Client: The target is an adhesin from Desulfobacterales, possibly a single domain of it: MINVSKPAQEQVRMYFEGKEIAPIRIFLNSGGCGGPSLAMALDEKKDTDDVFTFDDIEYVIDKDLLEKAGPVDIDFEGTGFRLESGLKPTGGCTGCSGGTCGS

The starting antibody Fv, numbered sequentially along each chain, is: VH: EVQLVESGGGLVQPGGSLRLSCAASGFTFSYYDMNWVRQAPGKGLEWVSYINRAGNTKYYADSVKGRFTISRDNAKNSLYLQMNSLRAEDTAVYYCARYAEVFIGGLLINLFDYWGQGTLVTVSS VL: DIVMTQSPLSLPVTPGEPASISCRSSQSLLYGNGYSLLDWYLQKPGQSPQLLIYLTSFRASGVPDRFSGSGSGTDFTLKISRVEAEDVGVYYCMQNAELPTFGQGTRLEIK

Backbone model:
């Protein structure tokens, strides 16, 4: 299950303002501080996706990824999106917020 | 499978013109901003030009500004570079490159995730 | 323009050994949330460039975990924990904090 908060939906709408609307893919990326993390990018739908619609914008995610990630929550806080899931990093990474977040 | 195929390179005299094309397939072309990047023989990479996915925002490197024009036709899945007033220093392999926009770490970033094979432009007397 | 300076420019390596490539920018590449807009590309012999690392330390799809990136601000490093024959090529760092600029390239060769 994917949930997109009202603030996040508003920011996505603003991102698409004056532009062609396209599906948003949620995917897992490796590397970075704290291990694997979720990311978003524009992409076309695939037969292997689950599709979720909020404010007439489609969010797509590989079925196998969604099964492993559990519920995915997309929120917007301050100046950026925040993606939460069952794939939490171990121990957290304070360096990423403080400036020196490299591997 | 993502493919980008450049064409239109060749030999041209200084002051001449060429038009490069890049044919895109295996993805929805209109979802992506596009770039031209060049590489002079035996040298490194140099960014040349950018166009957004709608085709209405364009940027150029100072070295080509006023001489080169980037354009795209989303109905034909094609990117173009019109090169005028060519100089010897424009001799290079020209790549078209897909510019993916990614939200990660709370940030919006851009990255060259796929490149074509390149087309050689030689400007010589 | 932000100038990107790589070192070394030539890097001969014995297979199985580690390799390290430095990249320095003339201006800070800090973007937000502690991240720096620094990417790494690999151009294998006779091929076009391919994305290797983005946002300093994130590996592109299909990139083996023997590749790692680190650094912040103006100083960045690409490491290969155990060089393989397929890793031969020219490595470029690139900043994307403004219009893109590339380092001069580091040629990695098997000796």

Consultant: No affinity measurements lie behind my answers; structures and binding outcomes alike are computed predictions.

Client: True or false: the variant with heavy G106->L and light Y54->G is predicted to bind less tightly than the starting design.

Consultant: True, it is predicted to bind far less tightly. Heavy G106, in CDR-H3, grazes target G80 and F81, while light Y54, in the framework, packs and hydrogen-bonds with target N29. The variant has no reliable pose, so crowding by leucine and loss of the tyrosine are only possible causes. The starting design remains the incumbent.

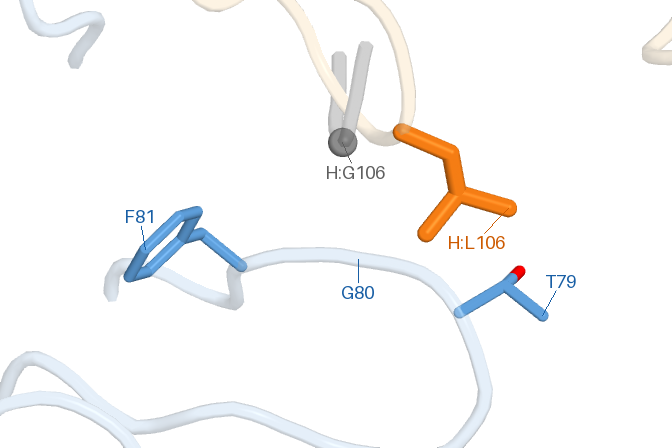
Heavy G106->L near target T79, G80 and F81, with the old side chain gray, the new one orange and target residues blue, as in every close-up. These views use one predicted model apiece and draw its polar contacts as dashes; the description keeps to bonds found in a majority of the models.

Client: Would heavy S30->R with heavy F103->L hurt binding?

Consultant: Yes, the pair is predicted to hurt. Heavy S30, in CDR-H1, hydrogen-bonds to target E20. Heavy F103, in CDR-H3, lies against target Y15, M40 and F81 and makes a backbone hydrogen bond with M40. Leucine may fill that hydrophobic patch less well, but the new pose is too uncertain to tell.

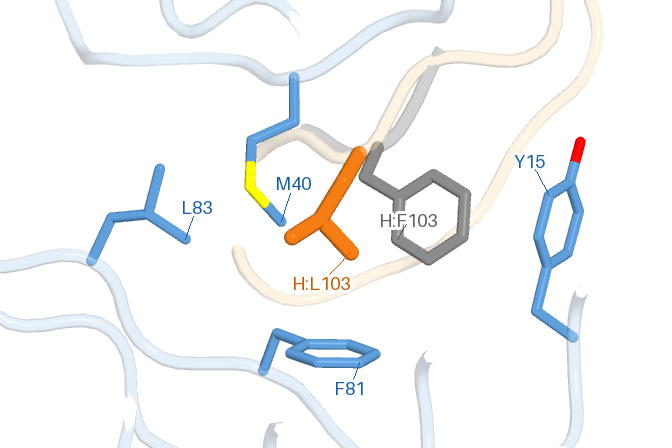
Heavy F103->L beside target Y15, M40, F81 and L83.

Client: Would one anticipate a drop in predicted binding from heavy A54->V with heavy V102->I?

Consultant: No, comparable binding is expected. At heavy 54, in CDR-H2, valine reaches target K19, where alanine has no lasting contact. At heavy 102, isoleucine turns a glancing contact with target F27 into real packing. The added contacts bring no evident gain, and neither substitution is kept.

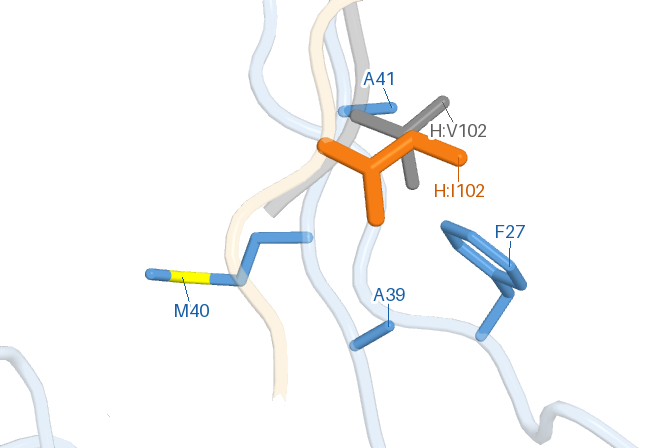
Heavy V102->I beside target F27, A39, M40 and A41.

Client: Suppose light N33->F and light Y35->I are introduced. What happens?

Consultant: Binding is predicted to weaken greatly. Both original residues sit in CDR-L1 and only brush target C96. The variant cannot be placed on the target with confidence, and such faint contacts don't explain so large a loss.

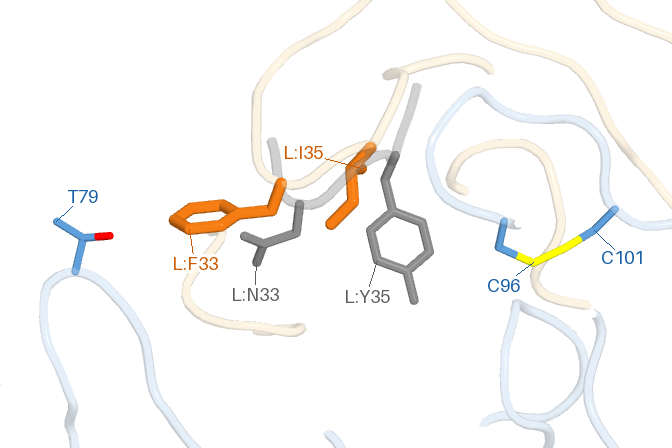
Light N33->F and Y35->I near target T79, C96 and C101.

Client: Does heavy E101->I with light Y35->F improve binding, or is it a liability?

Consultant: It is predicted to be a serious liability. Heavy E101, in CDR-H3, both packs against and hydrogen-bonds to target Y15, and an isoleucine side chain cannot make that bond. Light Y35, at the edge of the interface, loses only its hydroxyl. I suspect the missing carboxylate, though no dependable pose emerges to support that.

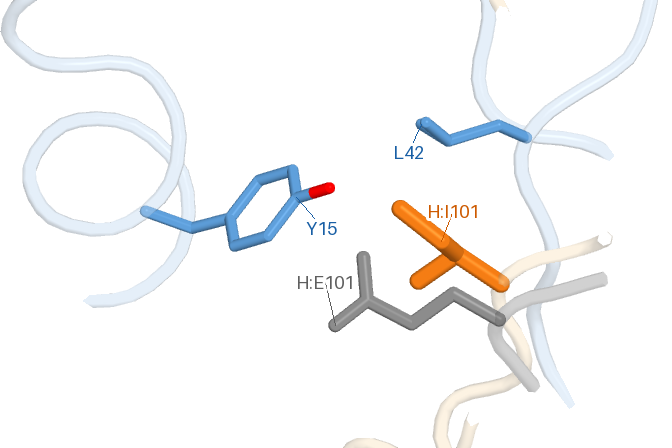
Heavy E101->I near target Y15 and L42.

Client: Are heavy Y31->W, R53->Q and V102->I together likely to hurt the interaction?

Consultant: No, they are expected to help a great deal, and this variant becomes the incumbent. In CDR-H1, heavy W31 keeps the tyrosine's packing on target A22, P23, D43 and E44, and adds packing and a hydrogen bond with E20. Heavy Q53, in CDR-H2, still rests on target K19 but drops the arginine's bond to the E20 backbone. Heavy I102 packs against target F27, and heavy T28 gains a backbone hydrogen bond to target E44.

The larger ring, with its NH donor, plausibly suits this acidic patch, and removing a positive charge beside a lysine may help too. The three substitutions share the credit.

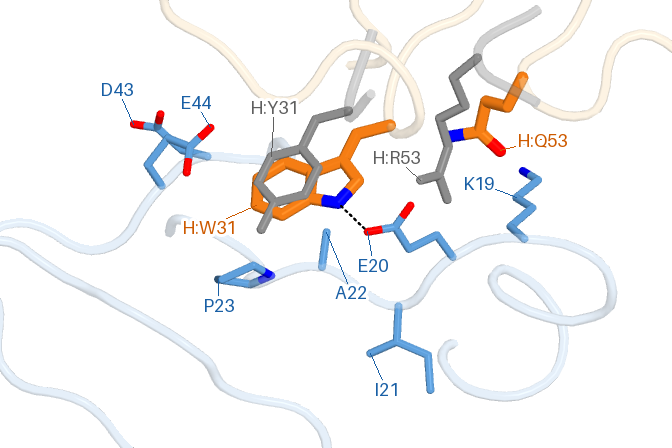
Heavy Y31->W and R53->Q along target K19 to P23, D43 and E44.

Client: True or false: the variant with light Y35->Q and light A60->G is predicted to bind less tightly than the incumbent.

Consultant: False; predicted binding is roughly equal. Neither light 35 nor light 60, in CDR-L2, holds a lasting contact with the target before or after, which fits the lack of effect. The incumbent stays.

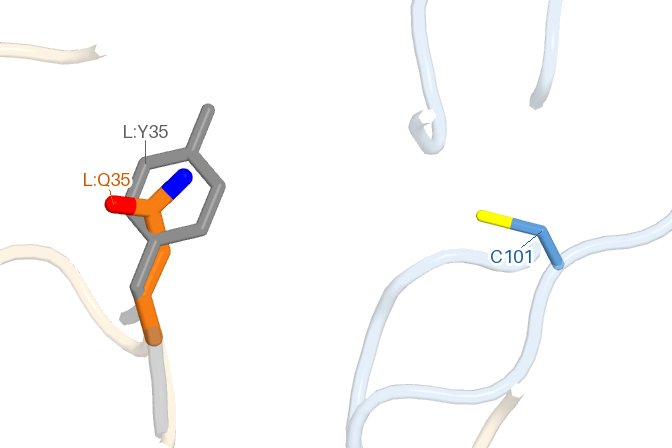
Light Y35->Q near target C101.

Client: Would heavy A100->Q with light A97->L hurt binding?

Consultant: No, the pair is actually predicted to help, and both are carried forward. Heavy A100, in CDR-H3, has no steady contact, whereas the longer glutamine just reaches target A41 and L42. Light 97, in CDR-L3, stays off the target with either residue. An indirect effect on the loops is possible, but the contacts explain little of the gain.

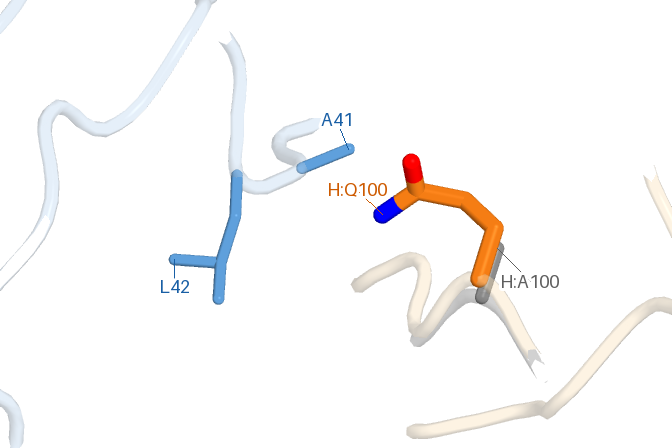
Heavy A100->Q beside target A41 and L42.

Client: Would one anticipate a drop in predicted binding from heavy S30->Y, E101->F and I102->F?

Consultant: Yes, the predicted binding is much weaker. Heavy Y30 and F101 pack against target E20 and Y15 respectively, but lose the hydrogen bonds their predecessors make there. Heavy W31 also loses its hold on target E20.

There are gains: heavy F102 adds target A41 to its F27 contact, heavy Y32 packs on target L42, and heavy Q53 and Q100 bond to the target backbone. My inference is that these cannot repay the lost polar contacts.

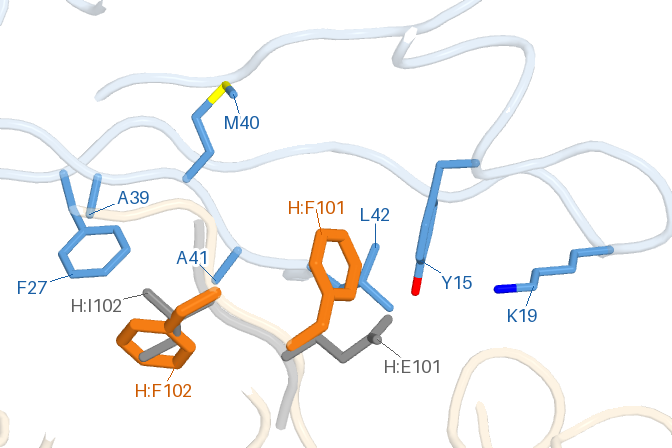
Heavy E101->F and I102->F near target Y15, F27, A41 and L42.

Client: Suppose heavy E101->S, heavy F103->L and light G34->V go in. What happens?

Consultant: Binding is expected to fall sharply. Heavy S101 only skims target Y15, losing the glutamate's bond and packing. Heavy L103 keeps the contacts with target M40 and F81, and light 34, in CDR-L1, stays marginal near target T100. Heavy Y32 and Q100 again gain contacts with target L42. A serine too short to engage Y15 is a likely contributor, though it is not tested alone.

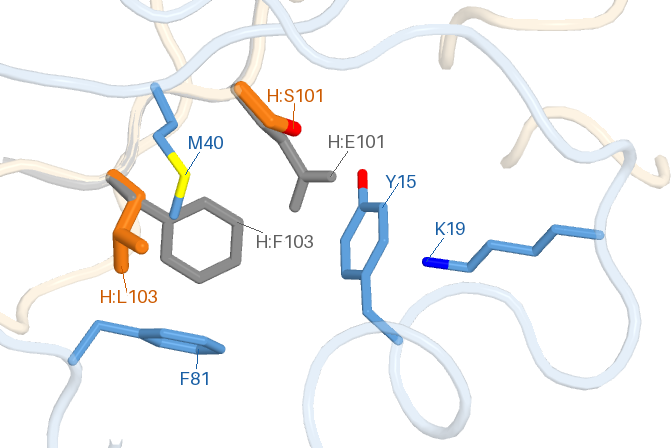
Heavy F103->L and E101->S near target Y15, K19, M40 and F81.

Client: Do heavy F103->G, light Y35->F and light Y54->R improve binding, or are they a liability?

Consultant: They are a large predicted liability. Heavy G103 retains the backbone bond with target M40, but has no side chain to pack on M40 and F81. Light F35 now packs on target T100, light R54 bonds to target N29, which the incumbent's tyrosine only grazes, and heavy Q100 bonds to the target L42 backbone. Uncovering the hydrophobic patch probably outweighs these additions.

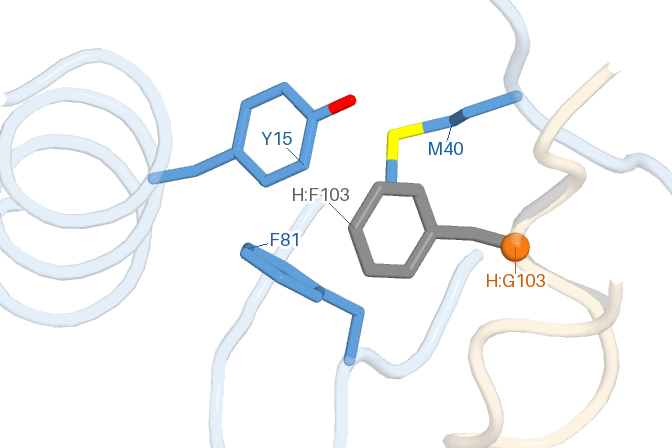
Heavy F103->G beside target Y15, M40 and F81.

Client: Is light N33->Y with light E98->G likely to hurt the interaction?

Consultant: No, it is predicted to stay about the same. Light N33 merely brushes target G98, while tyrosine reaches target T79 with a hydrogen bond. Light 98, in CDR-L3, has no steady contact either way. A bond at the rim may be worth little, since it competes with water. Neither substitution is kept.

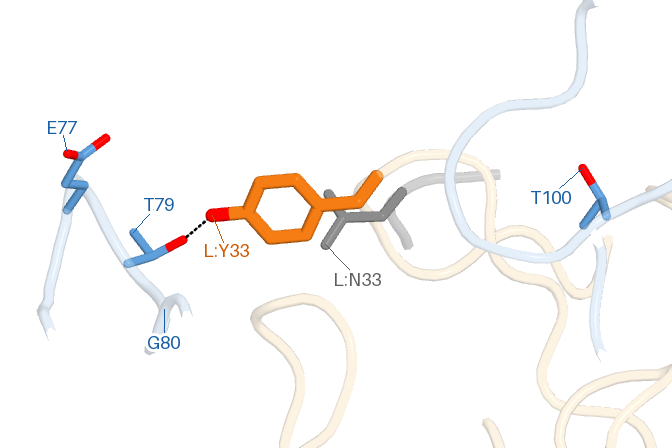
Light N33->Y near target E77, T79, G80 and T100.

Client: True or false: the variant with heavy E101->D and light R59->Q is predicted to bind less tightly than the incumbent.

Consultant: False; it is predicted to bind more tightly, and it becomes the incumbent. Heavy D101 keeps the bond and packing with target Y15 using a shorter side chain. Light Q59, in CDR-L2, keeps the backbone bond with target S30 and adds packing there. Heavy Y32 now packs on target L42, and heavy Q100 bonds to its backbone. Aspartate may seat the loop more closely, but those L42 contacts also appear in variants predicted to be weaker, so they cannot be the whole reason.

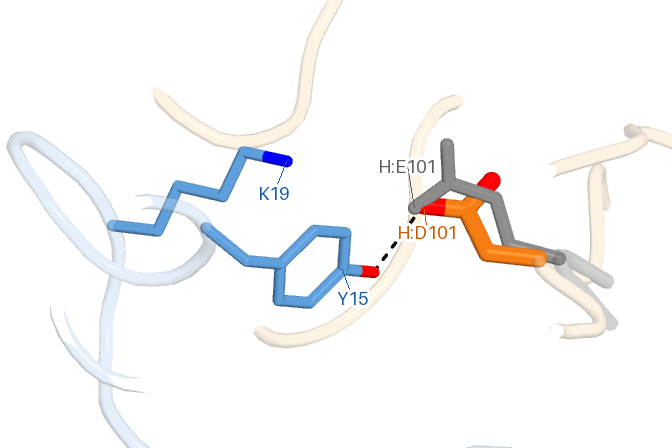
Heavy E101->D near target Y15 and K19.

Client: Would heavy D101->E with light A60->G hurt binding?

Consultant: Yes, it is predicted to hurt. Glutamate still engages target Y15, but the heavy Y32 packing and heavy Q100 bond at target L42 disappear. Light 60 stays out of contact, and its glycine is also part of an earlier neutral variant. That points to the length of the acid at heavy 101.

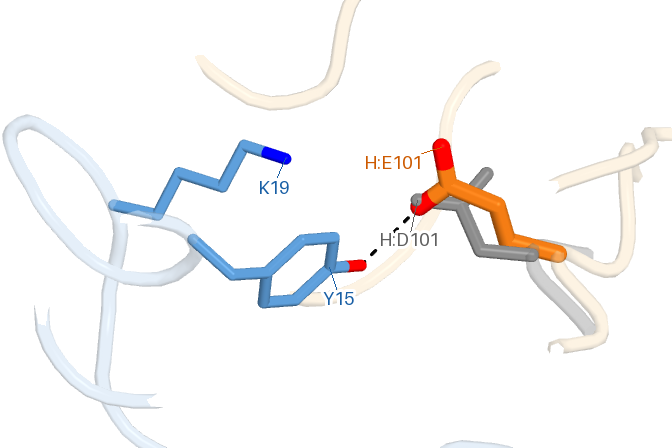
Heavy D101->E near target Y15 and K19.

Client: Would one anticipate a drop in predicted binding from heavy D33->E with light Q59->R?

Consultant: No, similar binding is expected. Heavy 33, in CDR-H1, has no steady contact with either acid. Light R59 matches the glutamine's packing and backbone bond with target S30, as suits a contact made largely by the main chain. This suggests that heavy D101 supplies most of the earlier gain. The incumbent stands.

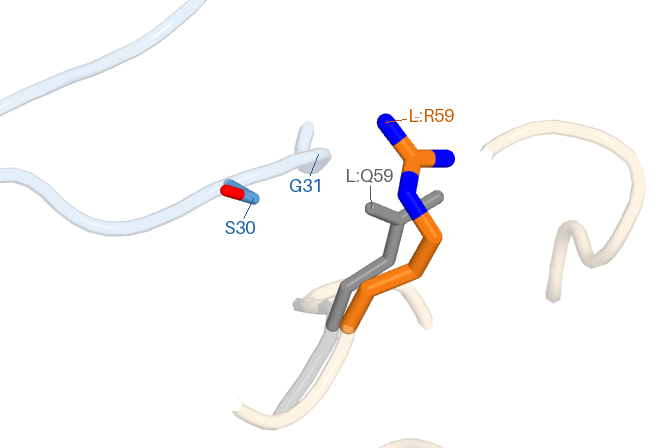
Light Q59->R beside target S30 and G31.

Client: Suppose heavy Y32->R, light Y35->L and light Y54->L are introduced. What happens?

Consultant: Binding is predicted to be much weaker. Heavy R32, in CDR-H1, preserves the tyrosine's packing on target L42 and the bond to its backbone. The leucines, however, lose the incumbent's light Y35 packing on target G102 and light Y54 bond to target N29. Those losses may be responsible, although the new charge beside a leucine could also cost something.

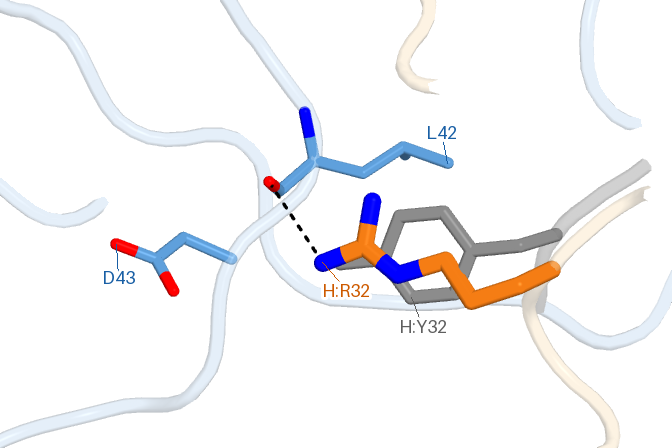
Heavy Y32->R beside target L42 and D43.

Client: Does heavy F103->L with light N33->H improve binding, or is it a liability?

Consultant: It is a predicted liability. Heavy L103 keeps the backbone bond with target M40 and the packing on M40 and F81, but loses the phenylalanine's contact with Y15. Light H33 grazes target T79 and G80, where asparagine has no lasting contact. Leucine features in several variants predicted to be weaker, so the ring probably fits this patch better.

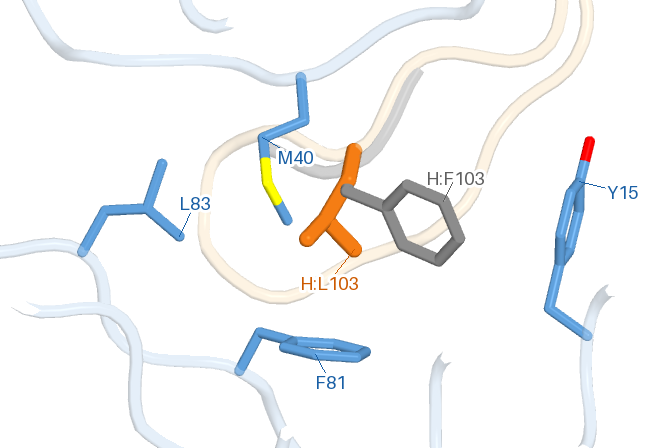
Heavy F103->L beside target Y15, M40, F81 and L83.

Client: Are heavy F103->Y, heavy G106->K and light Q59->H likely to hurt the interaction?

Consultant: Yes, they are expected to hurt it. Heavy Y103 keeps its hold on target M40 and F81 and adds G80 packing and a bond to the F81 backbone, but leaves Y15. Heavy K106 only skims target F81, where glycine also brushes T79 and G80. Light H59 keeps its backbone bond but shifts its packing from target S30 to G31, and light F58 loses target N29. The hydroxyl may displace the ring, though any of the three could contribute.

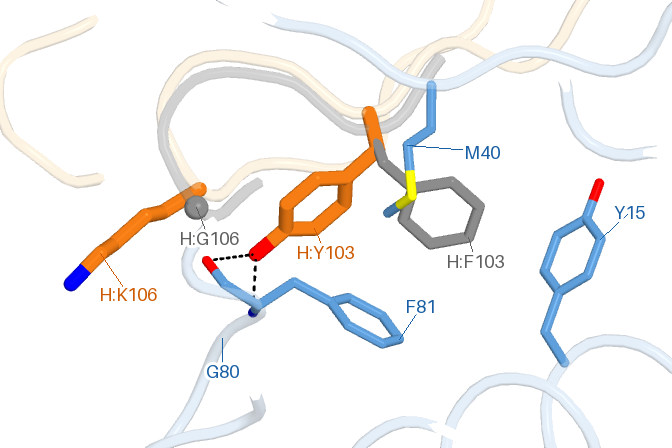
Heavy F103->Y and G106->K near target Y15, M40, G80 and F81.

Client: Which design is best overall?

Consultant: The incumbent, carrying heavy Y31->W, R53->Q, A100->Q, E101->D and V102->I with light R59->Q and A97->L. It has a confidently modelled interface and is predicted to bind far better than the start. Its sequence is: VH: EVQLVESGGGLVQPGGSLRLSCAASGFTFSWYDMNWVRQAPGKGLEWVSYINQAGNTKYYADSVKGRFTISRDNAKNSLYLQMNSLRAEDTAVYYCARYQDIFIGGLLINLFDYWGQGTLVTVSS VL: DIVMTQSPLSLPVTPGEPASISCRSSQSLLYGNGYSLLDWYLQKPGQSPQLLIYLTSFQASGVPDRFSGSGSGTDFTLKISRVEAEDVGVYYCMQNLELPTFGQGTRLEIK

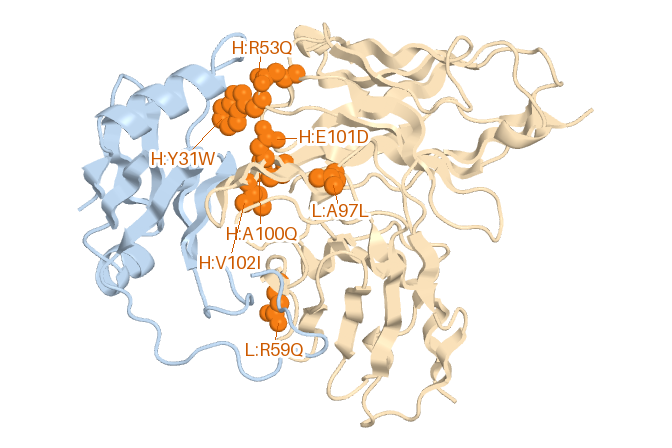
The final complex, target pale blue and binder pale orange, with side chains that differ from the start as orange spheres.

Client: What does this target want from a binder?

Consultant: The predictions favor a CDR-H3 that combines a short acid at heavy 101, bonded to target Y15, with phenylalanine at heavy 103 across target Y15, M40 and F81. Isoleucines at heavy 102 and 104 cover target F27, N29 and A39, while heavy Q100 and Y32 bond to the target L42 backbone.

Around target E20 and E44, they favor tryptophan at heavy 31 flanked by the small hydrogen-bonding heavy S30 and T28, with neutral heavy Q53 against target K19. Light Y54 bonds to target N29, and light 57 to 59 hold target S30 to G32 largely through backbone bonds, with glutamine or arginine acceptable at light 59.

They argue against removing the acid at heavy 101, replacing heavy F103 or light Y54, or enlarging heavy S30 or G106, although all of that evidence comes from combined substitutions. Extra contacts at the rim are not expected to make up for losses at the center.